# Fitting a minibinder to a ribosomal subunit interface protein

This site on the ribosomal subunit interface protein from Leucothrix presents two kinds of chemistry side by side. A helical face is crowded with positively charged arginine and lysine, while the neighboring strand and loop expose small nonpolar side chains and backbone groups. A binder, here 74 residues long, has to cover this mixed surface while compensating for the water it strips from polar groups.

Target sequence: MQTTIHSNDFTLTDALENFIKQQVSQSMAKCSDKIESLKIRLKDVNDPKQVKECSVEVRLAHQAPIVVSKRSDNAYASIREAVSRASRTTLRRVKKRRVKKAGLQL

Starting binder sequence: NKLNGLSLAELTYYYNRMFDVADKYGKLALAAGVSKSDVENSIEDMESRVDDYLMQGKPDEAESYLSYLESRLN

A model of the two together, with the target as the first chain:
Amino acid sequence: MQTTIHSNDFTLTDALENFIKQQVSQSMAKCSDKIESLKIRLKDVNDPKQVKECSVEVRLAHQAPIVVSKRSDNAYASIREAVSRASRTTLRRVKKRRVKKAGLQL
Amino acid sequence: NKLNGLSLAELTYYYNRMFDVADKYGKLALAAGVSKSDVENSIEDMESRVDDYLMQGKPDEAESYLSYLESRLN
């Protein structure tokens, strides 16, 4: 699983970067072998000001990508929620594919 | 750029709407006294249905379903 963080217009502190890596590691571990790439984008939304947005793109082989985001007045909250949303949706897709394969027996 | 007849922009648009609906429902339902377990199950069912529409390349069905839910919550 390749993970990239984009923050060109956003100050990415070491603490925030470590938090992102920890959230990704904790939330995505169960499906990491199914993920081709994970892209995380941090953005300050200027209208309204003081809104922090985290976007997560999960690319899976031969499937539509999962693209989710969350806005919050707190960067940690936006990251936690966006990663949680991405994980929840990814796991649902992985479970559906596994059940579909097993369903050839059922 | 297109997967199952949907662009990345279309997928982003519908996923963001889906999660905004889930958040709004969750806040309103908890405030109304719906159990956390029932709220979580309802959100999972809704998200699964939207995700299925998107995976099947059915944006019109996703639009109709999300629009219905949004009208119920507004």
């Amino acid at each position: 699983m390749q993970t990239t963080i984009h923050s060109n217009d956003f100050t990415l502190t070491d603490a925030l970067e470590n938090f992102i890596k920890q959230q990704v590691s904790q939330s995505m571990a169960k499906c990491s072998d199914k993920i081709e790439s994970l892209k995380i984008r941090l953005k300050d939304v200027n209208d309204p000001k003081q809104v922090k947005e985290c976007s997560v793109e999960v690319r899976l082989a031969h499937q539509a990508p999962i693209v989710v985001s969350k806005r919050s007045d707190n960067a940690y909250a936006s990251i936690r929620e966006a990663v949680s949303r991405a994980s929840r949706t990814t796991l649902r897709r992985v479970k559906k594919r596994r059940v579909k394969k097993a369903g050839l027996q059922l | 750029n297109k997967l199952n007849g949907l662009s990345l922009a279309e997928l982003t648009y519908y996923y963001n709407r889906m999660f905004d609906v889930a958040d709004k429902y969750g806040k309103l339902a908890l405030a109304a006294g719906v159990s956390k377990s029932d709220v979580e199950n309802s959100i999972e069912d809704m998200e699964s249905r939207v995700d299925d529409y998107l995976m099947q390349g059915k944006p019109d069905e996703a639009e109709s379903y999300l629009s219905y839910l949004e009208s119920r919550l507004n």

All structures here are computed, so every effect on binding is a prediction rather than a measurement.

In the starting model, binder helix 1 lies along the target's loop and strand from Ala64 to Lys70, and helix 2 faces target Arg88, Arg92, Arg93 and Lys96. Each variant is built on and compared with the template, the best design so far.

## 1. Met55Asp

Due to Met55Asp, the predicted interaction is greatly reinforced. On binder helix 2, methionine rests against target Gln63 and Arg93. Aspartate keeps contact with Arg93, forms a salt bridge with it and hydrogen-bonds to the backbone of target Ala64. These polar bonds probably explain the gain. Elsewhere, binder Asp51 picks up target Thr89 and binder Leu11 loses Ala64. This variant becomes the template.

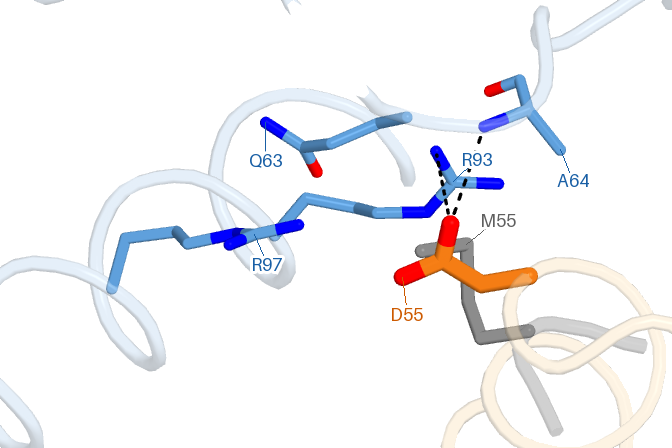
Met55Asp, with the old side chain in gray, the new one in orange, and target Gln63, Ala64, Arg93 and Arg97 in blue. Throughout, dashed lines are the polar contacts of just the one model drawn; only those that persist from model to model count as bonds in the text.

## 2. Leu8Asp/Thr12Asp/Phe19Glu

Next to the template, the Leu8Asp/Thr12Asp/Phe19Glu variant is predicted to bind far worse. Along binder helix 1, Leu8 originally covers target Pro65, Thr12 covers Val67, and Phe19 meets Val68, Arg85 and Arg88. The variant cannot be placed reliably on the target. Burying carboxylates against nonpolar groups is a likely cost, though the three effects cannot be separated. The template stays.

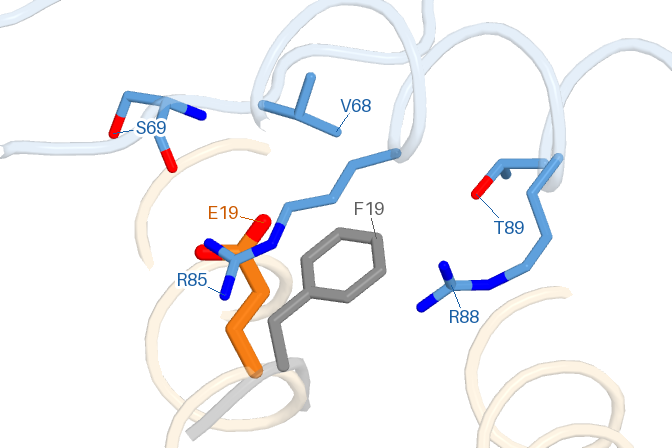
Phe19Glu near target Val68, Arg85 and Arg88, with the variant overlaid on the template's pose.

## 3. Leu11Ile/Phe19Glu/Glu47Val

Against the target, Leu11Ile/Phe19Glu/Glu47Val performs far worse than the template in the prediction. No dependable binding arrangement emerges. In the template, binder Leu11 touches target Pro65, and binder Glu47, on helix 2, pairs with target Arg88 and Arg92. Valine cannot make those salt bridges, and the binder's Phe19 ring is again missing, so either loss could contribute, as could the new branching at position 11. None of the mutations is kept.

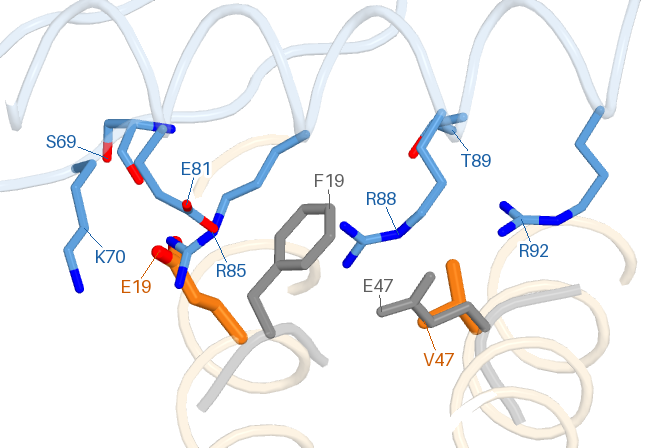
Phe19Glu and Glu47Val, overlaid on the template's pose beside target Arg85, Arg88 and Arg92.

## 4. Leu3Phe

Leu3Phe leaves the modeled stability of the complex about unchanged. Leu3, in a binder loop, has no persistent target contact in this template, whereas phenylalanine spreads across the target loop from His62 to Pro65. Meanwhile, binder Asp51 loses target Thr89. The added contact brings no clear net benefit, and the template keeps leucine.

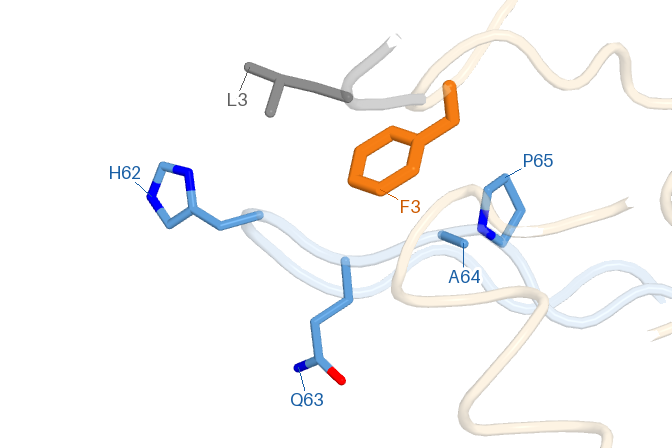
Leu3Phe beside target His62, Gln63, Ala64 and Pro65, with the old binder overlaid on the new pose.

## 5. Thr12Ser

For Thr12Ser, the computed outcome is improved engagement of the target. This helix 1 position touches target Val67 both before and after. Serine retains the hydroxyl and drops a methyl group, but the contacts do not explain why that helps. Ser12 joins the template.

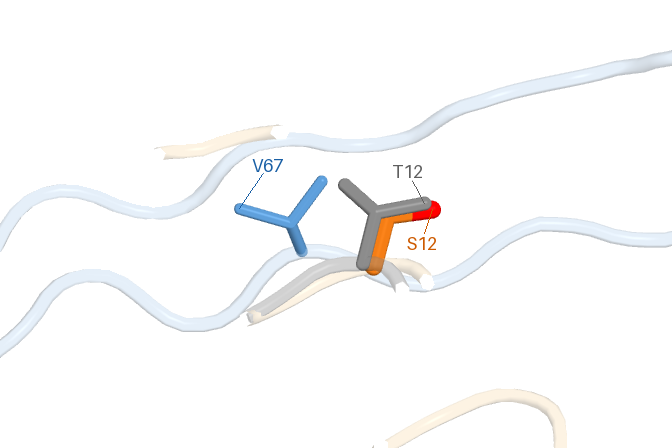
Thr12Ser next to target Val67.

## 6. Glu44Leu

With Glu44Leu, the predicted interaction is undermined. Glutamate on binder helix 2 forms a salt bridge with target Arg92, which leucine only grazes. Nonpolar bulk appears to be a poor substitute for the charge pair, and Glu44 stays.

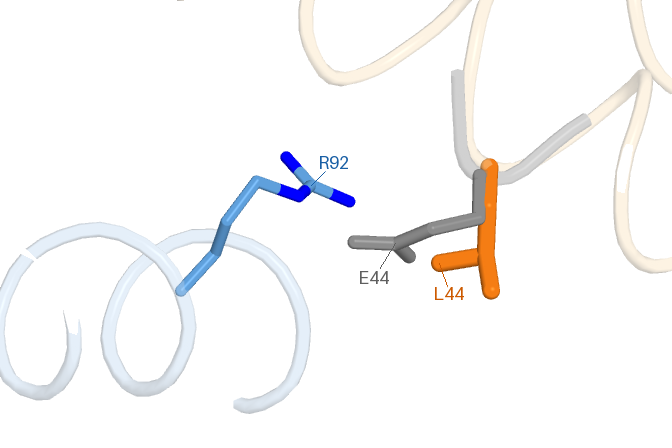
Glu44Leu opposite target Arg92.

## 7. Phe19Glu

Compared with the template, the Phe19Glu variant is expected to bind far worse. The binder's ring lies against target Val68, Arg85 and Arg88, and with glutamate the model finds no convincing complex. An acid might seem suited to two arginines, but a broad ring can cover both their aliphatic stems and the valine, which is probably what matters here. This mutation alone could account for variants 2 and 3, although that does not clear their other mutations. Phe19 is retained.

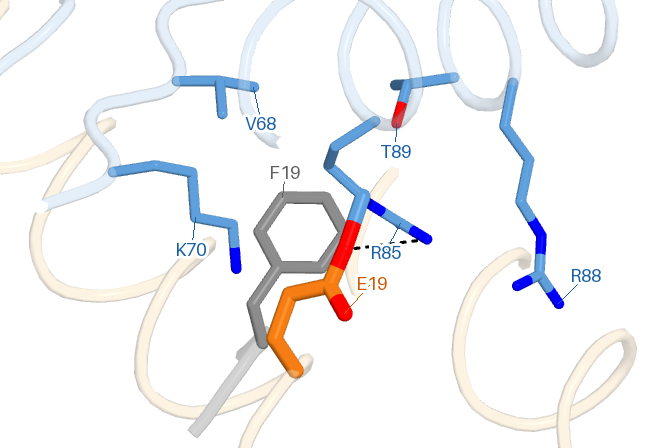
Phe19Glu among target Val68, Lys70, Arg85, Arg88 and Thr89.

## 8. Leu3Phe/Leu8Ile/Asp23Glu

In the model, Leu3Phe/Leu8Ile/Asp23Glu performs better against the target than the template does. Binder Phe3 again covers target His62 through Pro65. On helix 1, position 8 keeps target Pro65 and trades Glu57 for Val67, a more natural partner for a hydrocarbon. Binder Glu23 preserves aspartate's salt bridge to target Arg85.

Leu3Phe was neutral alone on an earlier template, which suggests that the gain involves the other mutations or their combination. All three are carried forward.

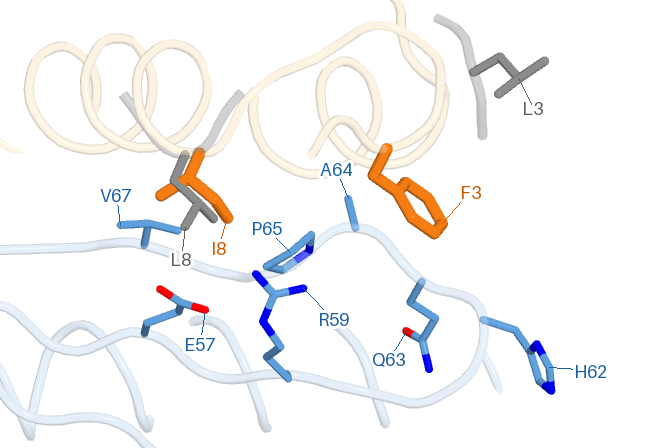
Leu8Ile and Leu3Phe with target Glu57, Val67 and the loop from His62 to Pro65.

## 9. Ile8Val/Glu23Asp/Asp52Leu

Ile8Val/Glu23Asp/Asp52Leu is predicted to destabilize the complex. The binder's smaller Val8 holds target Val67 but no longer reaches Pro65, while binder Asp23 still pairs with target Arg85. On helix 2, Leu52 gives up aspartate's salt bridge to target Lys96 and finds no lasting partner. Either lost contact could matter, and the template is unchanged.

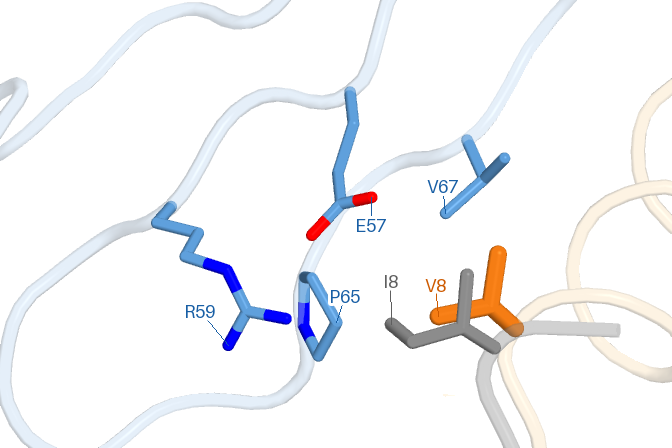
Ile8Val near target Pro65 and Val67.

## 10. Asp51Glu

The outcome of Asp51Glu is a large loss in predicted engagement. Aspartate on binder helix 2 sits against target Arg93 in a salt bridge, whereas glutamate only brushes Arg93 and Thr89. Helix 1 is affected too: binder Tyr15 loses target Val68, and binder Asn16 loses its hydrogen bonds to target Ser69. New contacts with target Glu57 and Gln63 do not compensate. Since the charge is the same, the extra methylene probably disturbs how the binder seats. Asp51 stays.

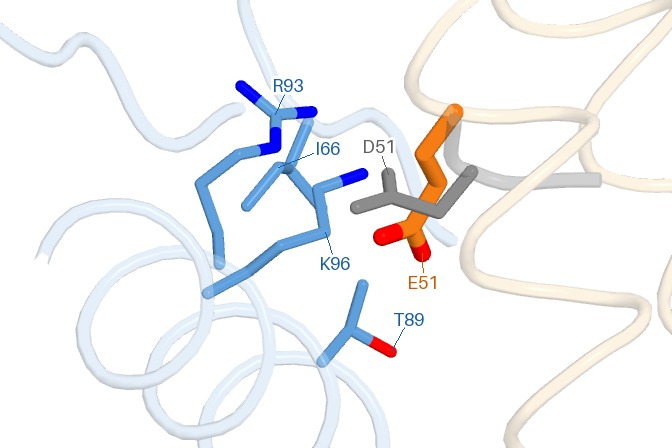
Asp51Glu with target Ile66, Thr89, Arg93 and Lys96.

## 11. Asn16Gln

Due to Asn16Gln, the modeled interaction is severely weakened. Asparagine on binder helix 1 hydrogen-bonds to both the backbone and side chain of target Ser69, but glutamine hardly meets that residue. Binder Ile8, Tyr15 and Phe19 each lose some packing, although binder Glu47 gains a salt bridge to target Arg85. Hydrogen bonds depend on distance and angle, so the same amide on a longer stem likely misses the geometry. Asn16 is kept.

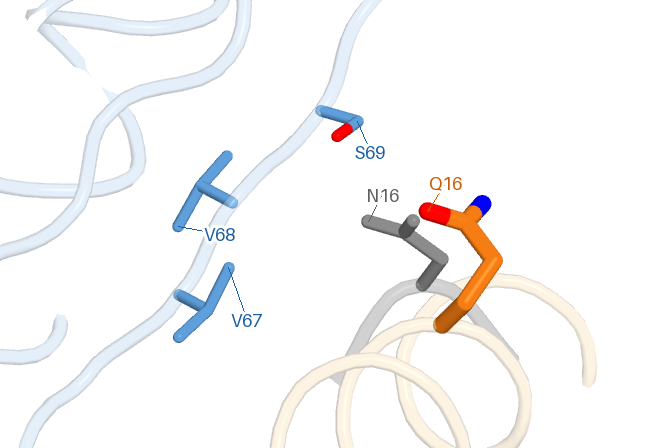
Asn16Gln along target Val67, Val68 and Ser69.

## 12. Val21Ala/Leu54Met/Asp55Asn

Next to the template, the Val21Ala/Leu54Met/Asp55Asn variant is predicted to bind better. Before and after, position 21 on binder helix 1 has no regular target contact, and position 54 on helix 2 only skims target Ala64. Binder Asn55 gives up salt bridges to target Arg93 and Arg97, but keeps the Ala64 backbone hydrogen bond and Arg93 packing, and adds a hydrogen bond to target Gln63. Binder Phe19 loses target Arg88.

Position 55 may therefore need a compact hydrogen-bonding group more than a charge, though the gain cannot be assigned to one mutation. All three enter the template.

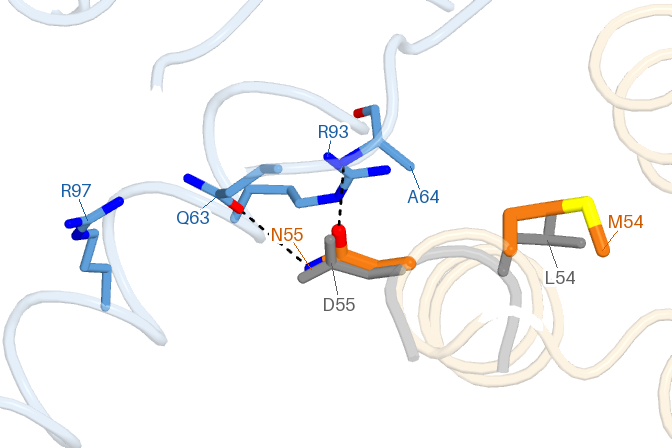
Asp55Asn and Leu54Met near target Gln63, Ala64, Arg93 and Arg97.

## 13. Ile8Leu/Leu11Phe/Ser48Thr

Against the target, Ile8Leu/Leu11Phe/Ser48Thr is computed to perform worse than the template. Binder Leu8 leaves target Pro65 and Val67 for Glu57, while the larger Phe11 adds target Ala64. On helix 2, Thr48 loses serine's hydrogen bond to target Lys96 and makes only glancing contact with Arg92. Binder Glu44 also loses its salt bridge to Arg92, though Phe19 regains target Arg88. The losses seem to outweigh the added packing, and the variant is set aside.

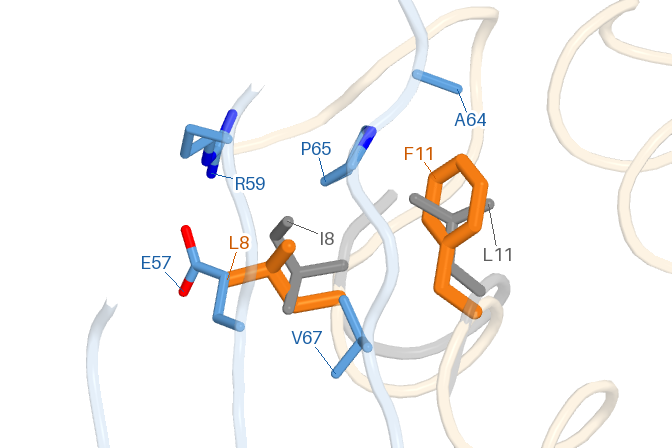
Ile8Leu and Leu11Phe with target Glu57, Ala64, Pro65 and Val67.

## 14. Tyr15Trp/Phe19Val/Asp51Arg

Tyr15Trp/Phe19Val/Asp51Arg strongly destabilizes the predicted complex. In the template, binder Tyr15 lies across target Ile66, Val67 and Val68 and hydrogen-bonds to Arg93. Tryptophan lacks that hydroxyl, valine offers less surface than binder Phe19, and arginine at binder position 51 would face the like charge of Arg93. Each is a plausible cost, but the variant has no trustworthy placement to inspect. The template stands.

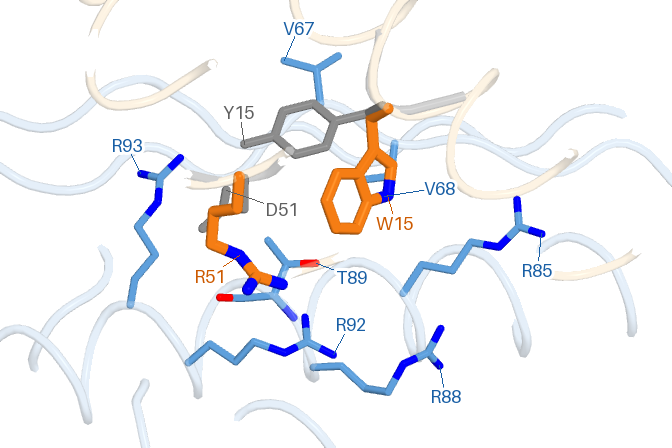
Tyr15Trp and Asp51Arg, overlaid on the template's pose near target Val67, Val68, Thr89 and Arg93.

## 15. Phe19His/Glu47Asp/Asn55His

For Phe19His/Glu47Asp/Asn55His, the expected result is a large loss of engagement. The binder's position is too uncertain to assign new contacts. By inference, binder His19 puts a more polar ring beside target Val68, Asp47 shortens the reach toward target Arg88 and Arg92, and His55 may fit poorly where asparagine bonds to target Gln63 and Ala64. None is adopted.

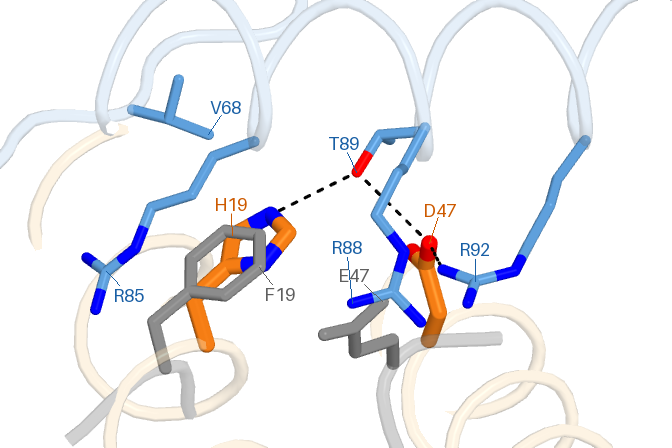
Phe19His and Glu47Asp with target Val68, Arg85, Arg88 and Arg92.

## 16. Ile8Lys/Asn16Gln/Glu44His

With Ile8Lys/Asn16Gln/Glu44His, the predicted interaction is greatly undermined. The model gives no well-defined complex. Binder Lys8 would bring charge to target Pro65 and Val67, and His44 removes the acid that pairs with target Arg92. Asn16Gln was already very costly alone, so the share of the other two is unknown. The template is retained.

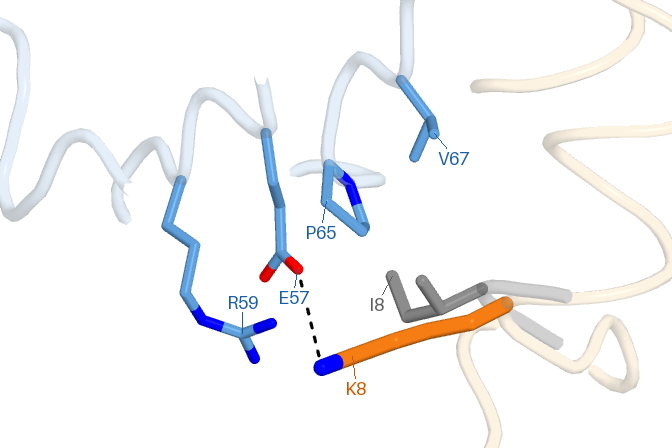
Ile8Lys near target Glu57, Arg59, Pro65 and Val67.

## 17. Leu11Glu

Relative to the template, the Leu11Glu variant is predicted to bind far worse. Leucine on binder helix 1 covers target Pro65 and Val67, and the glutamate variant has no reliable docked arrangement. This nonpolar patch probably cannot repay the cost of dehydrating a carboxylate, however basic the nearby target helix is. Leu11 stays.

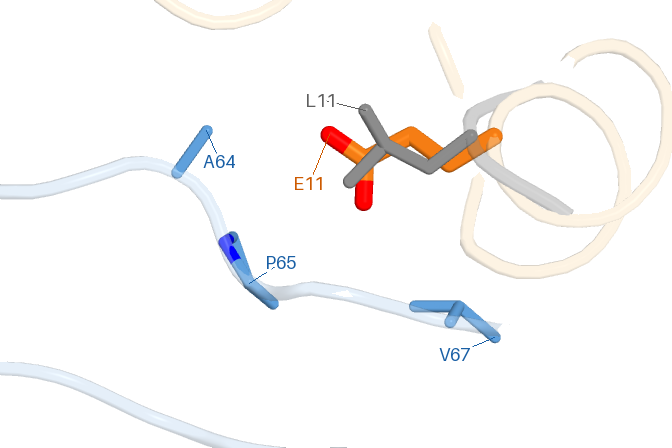
Leu11Glu, overlaid on the template's pose beside target Ala64, Pro65 and Val67.

## The resulting design

The best design overall is variant 12, which is predicted to bind far better than the starting binder and has a confidently modeled interface. Relative to the start, it carries Leu3Phe/Leu8Ile/Thr12Ser/Val21Ala/Asp23Glu/Leu54Met/Met55Asn.

Final binder sequence: NKFNGLSIAELSYYYNRMFDAAEKYGKLALAAGVSKSDVENSIEDMESRVDDYMNQGKPDEAESYLSYLESRLN

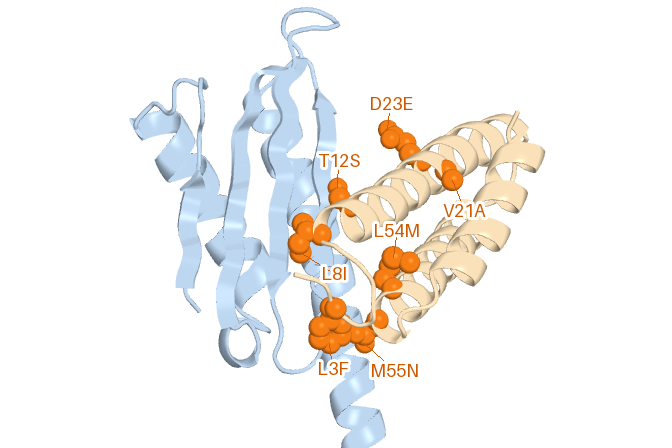
The final complex, with the target in pale blue, the binder in pale orange and side chains that differ from the start as orange spheres.

## What this target wants from a binder

Along the target's loop and strand, the predictions favor nonpolar cover: binder Ile8 and Leu11 over target Pro65 and Val67, a small Ser12 beside them, and aromatic Tyr15 and Phe19 around target Val68. Support for Ile8 and Tyr15 comes only from contacts and combined mutations.

Facing the target's basic residues, they favor acids at binder positions 23, 44, 47, 51 and 52, with single-mutation evidence at 44 and 51. Short polar side chains supply the precise links: binder Asn16 to target Ser69, Asp51 to target Arg93, and asparagine or aspartate at 55 to the target's Ala64 backbone.

The predictions disfavor acids at binder positions 11 and 19, hydrocarbons in place of salt-bridging acids, and even one extra methylene at 16 or 51.